The target is a DUF1735 domain-containing protein from Cytophagales: MKKLLAILIAVGTAFNLTGCLNDDEHYVDFQGAGAIAEIPSSAFYGIADNQSFLASSTPTSYSFNVNIASPNLPSQDIQVALGINQSALNTYNSQNGTAYTLPTAGTYQITTPNVTVKAGTRMAPVTVQISTGSIKPSDLFAIPISITSATGGVTVSGNYATKIIFIKLRNNYEGSYQATGTFTHPTAGARAINEQKTLQTIDLTTSETNFADLGGSGWTMWLKVNADNTVTLTPKGASSTATTQFGENRYDPTTRTFILNYKYPGSGGDRVVTERIKRL

The starting design is a 65-residue minibinder: SLLDLIYKMKALIKQFGDVILRIFSYKDYDIAAVQFKDEGVTMFSVFIKNKKTGKVTAVLLVDKS

In silico complex, binder last:
Amino acid sequence: MKKLLAILIAVGTAFNLTGCLNDDEHYVDFQGAGAIAEIPSSAFYGIADNQSFLASSTPTSYSFNVNIASPNLPSQDIQVALGINQSALNTYNSQNGTAYTLPTAGTYQITTPNVTVKAGTRMAPVTVQISTGSIKPSDLFAIPISITSATGGVTVSGNYATKIIFIKLRNNYEGSYQATGTFTHPTAGARAINEQKTLQTIDLTTSETNFADLGGSGWTMWLKVNADNTVTLTPKGASSTATTQFGENRYDPTTRTFILNYKYPGSGGDRVVTERIKRL
Amino acid sequence: SLLDLIYKMKALIKQFGDVILRIFSYKDYDIAAVQFKDEGVTMFSVFIKNKKTGKVTAVLLVDKS
Repeated sequence: MKKLLAILIAVGTAFNLTGCLNDDEHYVDFQGAGAIAEIPSSAFYGIADNQSFLASSTPTSYSFNVNIASPNLPSQDIQVALGINQSALNTYNSQNGTAYTLPTAGTYQITTPNVTVKAGTRMAPVTVQISTGSIKPSDLFAIPISITSATGGVTVSGNYATKIIFIKLRNNYEGSYQATGTFTHPTAGARAINEQKTLQTIDLTTSETNFADLGGSGWTMWLKVNADNTVTLTPKGASSTATTQFGENRYDPTTRTFILNYKYPGSGGDRVVTERIKRL
Repeated sequence: SLLDLIYKMKALIKQFGDVILRIFSYKDYDIAAVQFKDEGVTMFSVFIKNKKTGKVTAVLLVDKS
């Protein structure tokens, strides 16, 4: 990929410069420029930067930095406060035609709602704990966090004071796979399955992909990996609800491979599928 | 113009190598540029002072790679 320079223009802050700002071309004084508290990742990921979260029964830690932007490092400790900014999420939704909501109480916690940027340093981390166990991929949840204040005369950034965390879940099986095997039609005969397909997260243990080579027809299935690594297939989308499994149906965690045997009725008899779906 | 300066900022700042703080002049402006990294991304806090008015503009520049 070609390297791209992104130029992000912050709203200008007019500073009262109290130093000796003379017409002398040999002297430049930035001591009175002031300092700005900001969230730098909001500039390079943007407010819409969606990171996927691995679905988990335990809380996931998400962190980002607060930075004190100044020509010189802070000479004293700077306390920076953060909080939820519902107005920022409302504005995002209005501008983008979306309907993201703040998840219910207990789903998240800003564990560091007040952070200290120590004298002589520039940054401090902010940590958010996110409980993903009850979140579905269809849920439109976002966590809008803003810097609310800073001490030491530090000004809160006009453009880079807000981070909106968009929750997009993935399970352990999500990704790209190579499917190989056989589709046997009762009258047309057998054909090879040999294609790449994707598995997409439904919940912690369940993923969606297409039947055999039938993705173009909207034939989809859910593959649930059980505690013993057997796989339960549930037909979805345009696929036949009368699909049944036979023989071996399991997930091999060592090779990250689904082994599936299933069949479904149709004109002329059952269509039979045997396939292995191996992670790429 | 100020916009022209902003477009040239990455090239101007890179002329000084890996120095964390850079102070230089360009046309009617005095510039202080502070290099830092956030999550592995190189960034610059840039303070641009208009020599004639004394007004300071702050800009955050990102080097996405």

The binder lays a β-sheet across the target. At one end, binder Ala32, Phe47 and Lys49 gather around Phe30, in a target loop. At the other, binder Asp38, Val41, Met43 and Val62 meet Phe44, in a helical stretch of the target. Target Pro40, Pro71, Arg122 and Met123 fill out the site. All structures and outcomes here are computed, with each verdict resting on a predicted interface rather than an experiment.

Variant 1 combines p.Glu39Asp, p.Val62Leu and p.Lys64Leu. Binder Glu39 grazes the target around Phe44 and Tyr45, Val62 sits on target Ala43 and Phe44, and Lys64 also leans on Phe44. Predicted affinity decreases, so the starting design remains the current lead. The variant cannot be placed reliably, leaving the cause open.

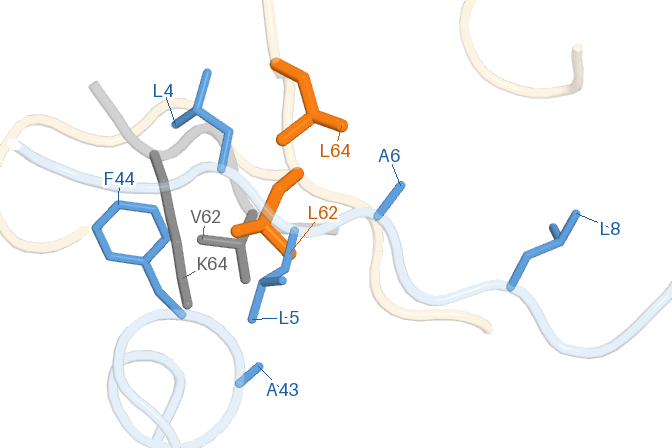
Binder p.Val62Leu and p.Lys64Leu near target Ala43 and Phe44, with old side chains gray, new ones orange and target residues blue. In every panel, a dashed line is a polar contact in that particular model; the description keeps to bonds found in a majority of the models.

Variant 2 carries p.Met9Gly, in a loop, and p.Phe16Gln, in the first strand. Neither old residue has a steady target partner. Computed binding goes up sharply, and this becomes the current lead. The binder shifts, its Phe36 leaves target Arg122, and Gln16 brushes target Leu73. Gly9 makes no steady contact, so any contribution may come from backbone freedom or reduced bulk.

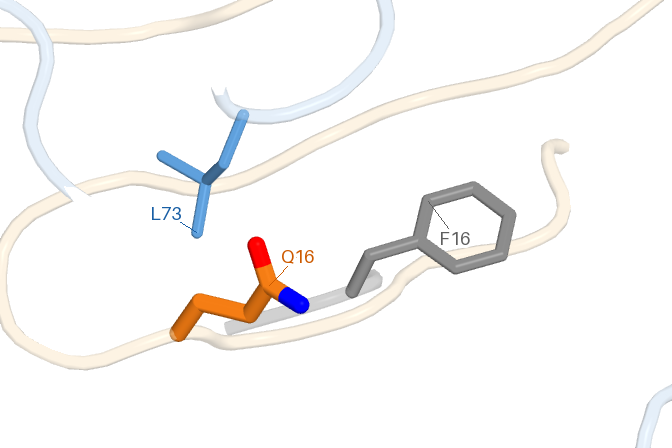
Binder p.Phe16Gln beside target Leu73, with the old binder overlaid on the new pose.

In variant 3, p.Leu12Asp replaces a first-strand leucine resting on target Ile9. The mutation is predicted to be neutral and is not kept. Asp12 meets target His26 in a shifted pose, suggesting that neither contact matters much.

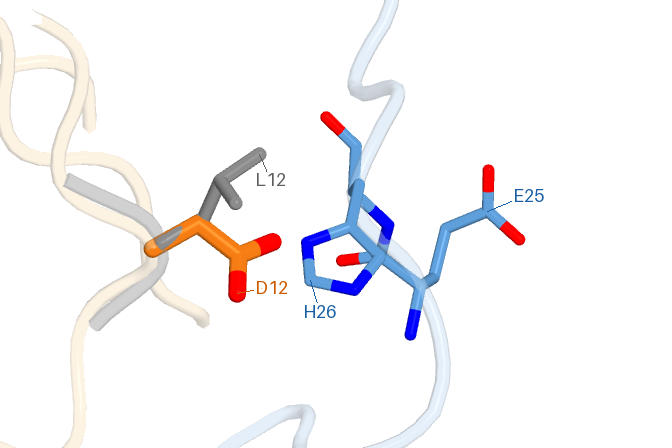
Binder p.Leu12Asp with target Glu25 and His26.

Variant 4 alters the second strand with p.Val19Ser, p.Leu21Tyr and p.Phe24Leu. Binder Val19 just reaches target Arg122, Leu21 skims target Pro71, and Phe24 has no lasting contact. The calculation favors the set, which becomes the current lead. The pose adjusts, Tyr21 settles on Pro71, and both Ser19 and binder Gln16 hydrogen-bond to Arg122. Polar partners plausibly suit that guanidinium group, though this variant alone cannot assign the credit.

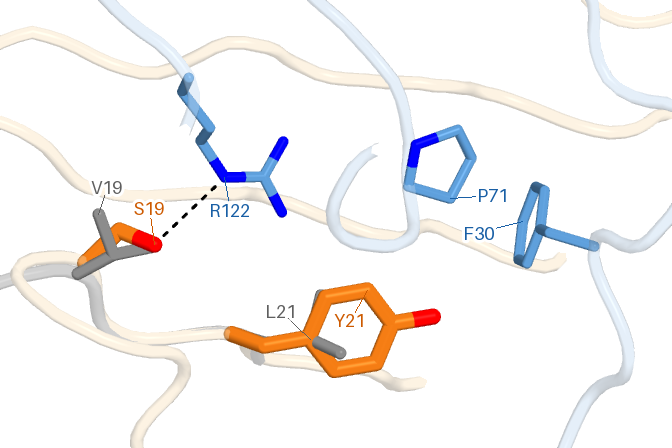
Binder p.Leu21Tyr and p.Val19Ser with target Phe30, Pro71 and Arg122.

Variant 5 pairs p.Leu2Tyr, in the binder's helix, with p.Gly9Val. Neither position holds the target steadily. Predicted affinity decreases steeply. Tyr2 finds target Leu5, but as the binder moves, target Arg122 trades binder Gln16 and Val34 for Phe36. A branched side chain at position 9 may restrict the loop, although the tyrosine could share the blame.

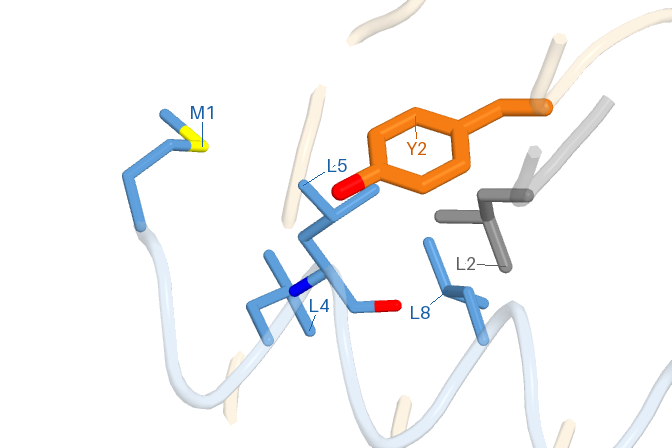
Binder p.Leu2Tyr among target Met1, Leu4, Leu5 and Leu8.

Variant 6 brings p.Leu2Phe, p.Ser45Tyr and p.Phe47Tyr. Binder Leu2 has no regular partner, Ser45 lightly contacts target Glu38, Asn67 and Ala69, and Phe47 nestles among target Phe30, Ala69, Ser70 and Pro71. The combination is strongly disfavored by the calculation, and no dependable pose emerges. Two enlarged side chains on the fourth strand may crowd the interface.

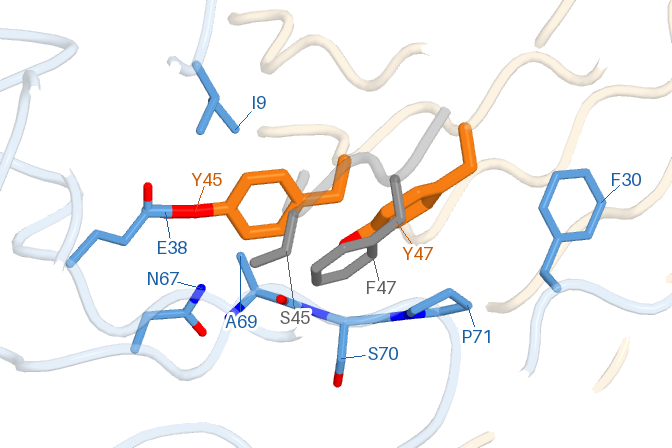
Binder p.Phe47Tyr and p.Ser45Tyr with target Phe30, Glu38, Asn67, Ala69 and Pro71.

Variant 7 is p.Gly9Met alone, at a loop glycine without steady target contact. Computed binding goes far down. Met9 only grazes target Leu4, and the binder shifts. Despite some new packing elsewhere, its Gln16 and Val34 lose target Arg122, just as in the variant with Val9. This isolates the value of glycine, which probably lets the binder sit so that those residues can engage Arg122.

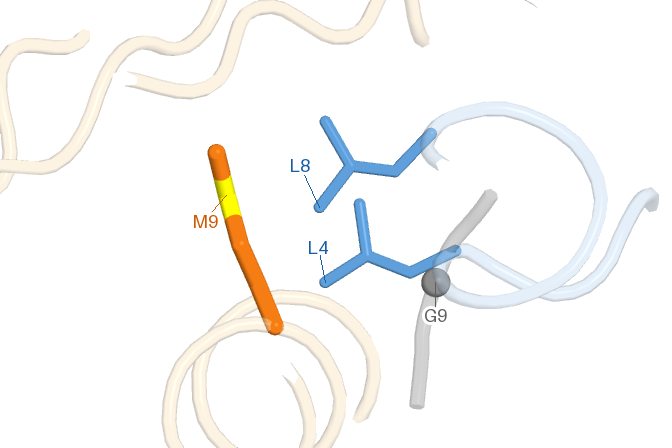
Binder p.Gly9Met near target Leu4 and Leu8.

Variant 8 contains p.Asp4Gly, p.Lys10Leu and p.Gln16Met. Binder Asp4 and Lys10 lack stable partners, whereas Gln16 lies against target Leu73 and hydrogen-bonds to target Arg122 and the Pro71 backbone. The set is predicted to be highly deleterious, and its placement is uncertain. Methionine cannot reproduce the amide's hydrogen bonds, and glycine may also loosen the helix.

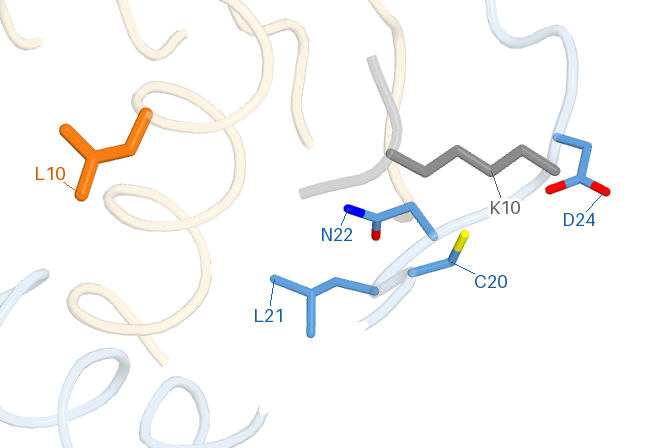
Binder p.Lys10Leu, overlaid on the earlier pose, with target Cys20, Leu21, Asn22 and Asp24.

In variant 9, p.Tyr21Leu removes the ring resting on target Pro71. Predicted affinity increases, making this the current lead. Binder Leu21 only skims target Pro71 and Asn72, and binder Asp30 leaves target Val28 as the pose shifts, so the contacts do not explain the gain. The result does imply that variant 4 owes its advantage to Ser19, Leu24 or both.

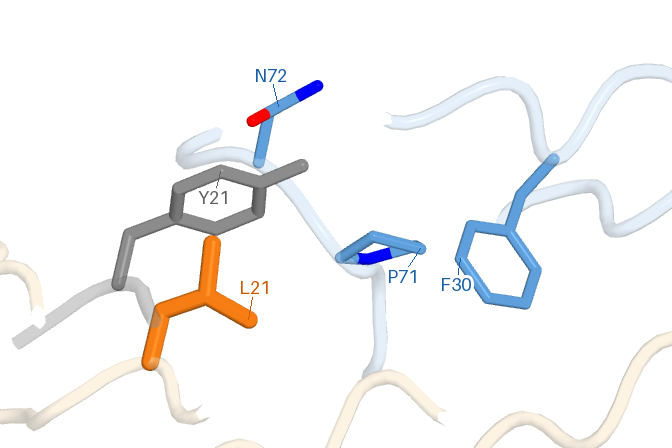
Binder p.Tyr21Leu with target Phe30, Pro71 and Asn72.

Variant 10 introduces p.Ser25Val at a second-strand position with no persistent target contact. Computed binding is essentially unchanged, and the current lead stays. The pose moves, but valine finds no steady partner either.

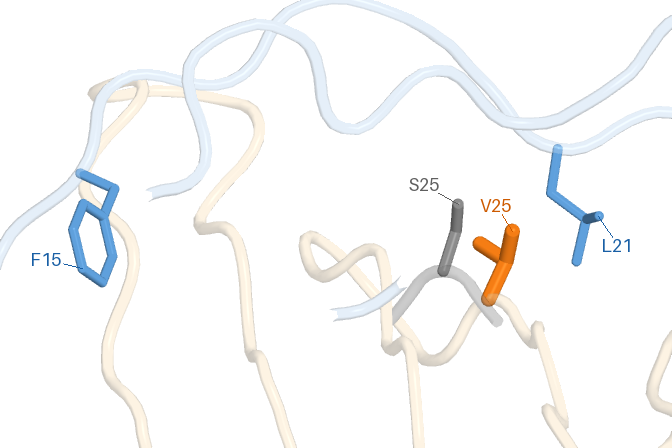
Binder p.Ser25Val with target Phe15 and Leu21.

Variant 11 changes the third strand through p.Asp30Trp and p.Asp38Phe. Binder Asp30 merely brushes target Phe30. Asp38 tucks against target Pro40, Phe44 and Met123 while hydrogen-bonding to target Asn65 and the Ser41 backbone. The variant is far inferior by the score and has no trustworthy pose. A phenyl ring cannot accept those hydrogen bonds, a likely cost, though the bulky tryptophan may contribute.

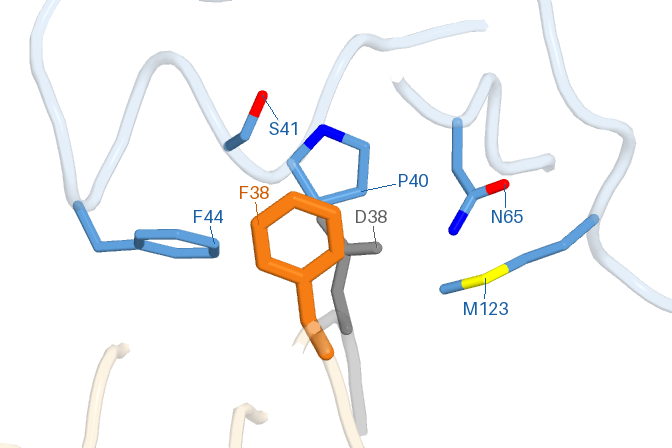
Binder p.Asp38Phe, overlaid on the earlier pose, with target Pro40, Ser41, Phe44, Asn65 and Met123.

Variant 12 combines p.Ser1Ala, p.Leu24Phe and p.Phe36Asp. Of the old residues, only Phe36 consistently touches the target, at Pro40, Asn67 and Met123. Predicted affinity decreases greatly. Asp36 retains just Met123, and in the shifted pose binder Asp38 loses its bond to the target Ser41 backbone. Exchanging a broad ring for a small charged group is the likeliest cause, but position 24 cannot be excluded.

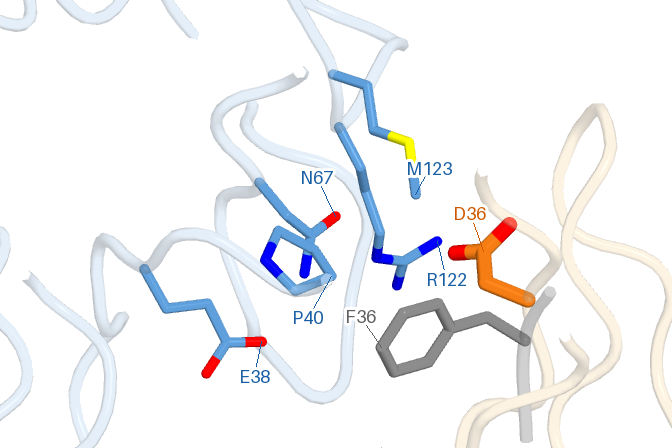
Binder p.Phe36Asp with target Glu38, Pro40, Asn67, Arg122 and Met123.

Variant 13 makes p.Ser1Trp and p.Ile23Val, at positions without steady target contacts in the current lead. The pair is disfavored by the calculation. The binder shifts, Trp1 glances off target Met1, and Val23 meets target Tyr27. These contacts offer no clear reason for the decline.

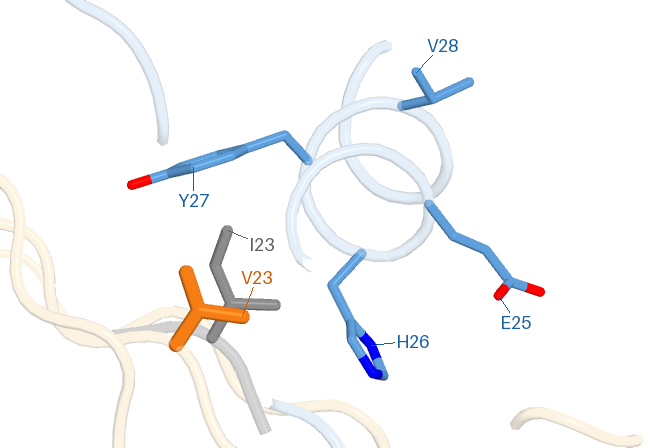
Binder p.Ile23Val with target Glu25, His26, Tyr27 and Val28.

Variant 14 joins p.Asp38Leu to p.Lys49Gln. Binder Asp38 bonds to target Ser41 and Asn65, while Lys49 lies along target Phe30 and bonds to the target Asp29 backbone. Computed binding goes down sharply. Both replacements keep their packing partners, but those hydrogen bonds vanish, and binder Phe36 slips off target Asn67. Filling the space is apparently insufficient at one or both positions.

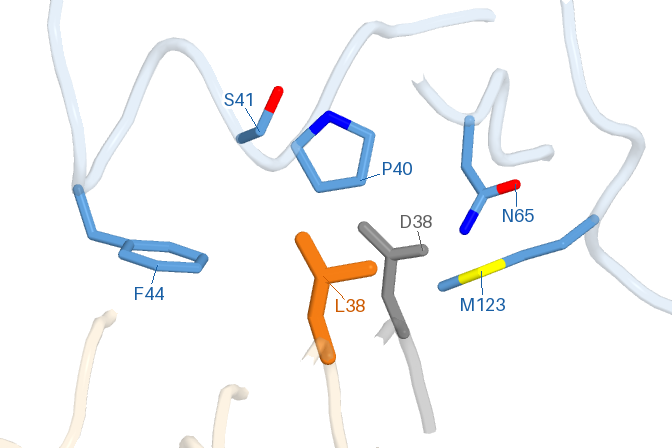
Binder p.Asp38Leu among target Pro40, Ser41, Phe44, Asn65 and Met123.

Variant 15, p.Ser25Asn, returns to the unengaged second-strand serine. It is about level by the score and is not carried forward. Asn25 reaches target His26 and binder Asp30 regains target Val28, but these peripheral contacts seem to add little.

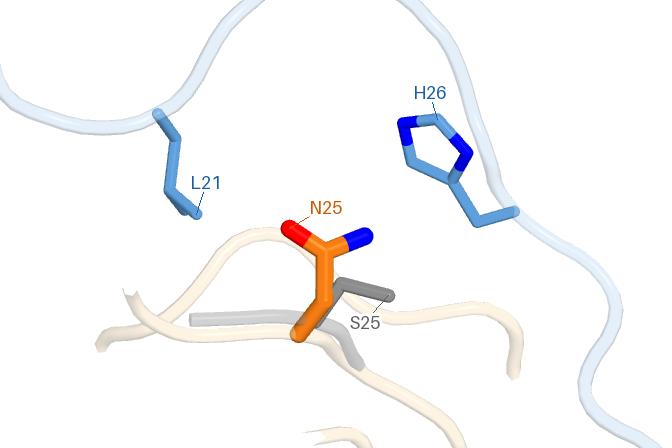
Binder p.Ser25Asn with target Leu21 and His26.

Variant 16 carries p.Phe36Tyr, p.Asp38Trp and p.Ser45His. Binder Phe36 and Asp38 share target Pro40 and Met123, and Ser45 sits at the edge of target Glu38, Asn67 and Ala69. The trio is predicted to be severely deleterious, with no reliable placement. Every side chain grows and the carboxylate disappears, so crowding and lost hydrogen bonds are both plausible.

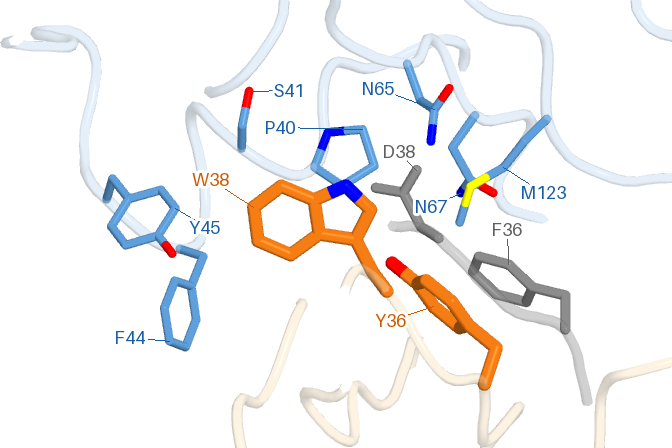
Binder p.Asp38Trp and p.Phe36Tyr with target Pro40, Phe44, Asn65, Asn67 and Met123.

Variant 17 consists of p.Leu12Val, p.Val34Leu and p.Leu60Pro. Binder Leu12 grazes target Leu21, Val34 contacts target Pro71 and Arg122, and Leu60 covers target Glu38, Ala43 and Tyr160. The calculation strongly disfavors it. Val12 has no steady partner, Leu34 keeps only Arg122, and Pro60 scarcely reaches Tyr160. Hydrogen bonds from binder Asp38 to target Ser41 and from binder Glu39 to target Tyr45 also go. Proline, lacking a backbone NH, may distort the fifth strand, though its effect is not isolated.

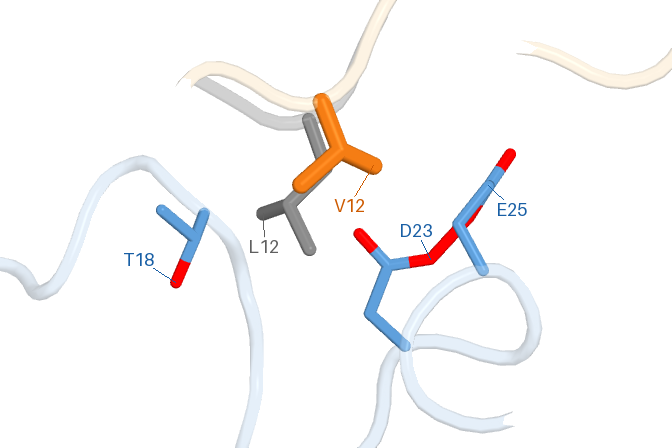
Binder p.Leu12Val with target Thr18, Asp23 and Glu25.

The best design overall is variant 9: SLLDLIYKGKALIKQQGDSILRILSYKDYDIAAVQFKDEGVTMFSVFIKNKKTGKVTAVLLVDKS

It differs from the start by p.Met9Gly, p.Phe16Gln, p.Val19Ser and p.Phe24Leu. It is far superior by the score, and its interface is predicted with confidence.

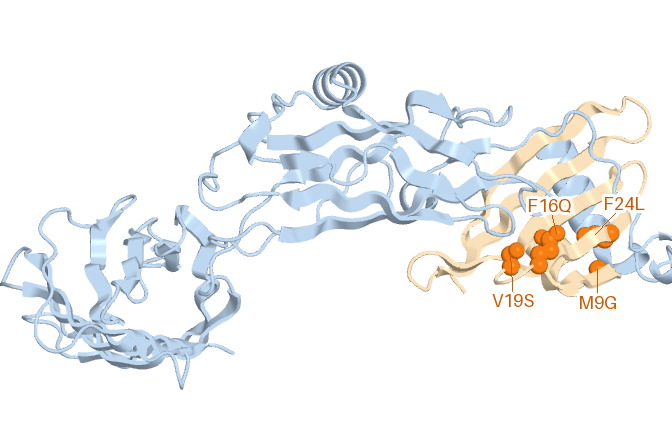
The whole final complex, with the target pale blue, the binder pale orange and side chains that differ from the start as orange spheres.

The predictions favor a sheet with a closely fitted hydrophobic face. Binder Phe47, Ala32 and Val56 cover target Phe30, with Phe47 and Val34 meeting target Pro71. Binder Phe36 spans target Pro40, Asn67 and Met123, while binder Val41, Met43, Leu60 and Val62 supply nonpolar surface around target Ala43 and Phe44.

They also favor specific polar partners around that face. Binder position 38 suits a short acceptor, aspartate, for target Ser41 and Asn65. Binder Gln16 and Ser19 serve target Arg122, Lys49 serves the target Asp29 backbone, and Glu39 serves target Tyr45. Much of this rests on modelled contacts and combined mutations. Single mutations support glycine at binder position 9 and leucine over tyrosine at 21, while positions 12 and 25 tolerate the single substitutions tried.

The calculations argue against a bulky side chain at binder position 9. Less directly, they argue against enlarging residues 36, 38, 45 and 47, putting a carboxylate at 36, removing the hydrogen bonds at 16, 38 or 49, and placing proline in the fifth strand. New contacts with the target's N-terminal stretch bring no predicted gain in these variants.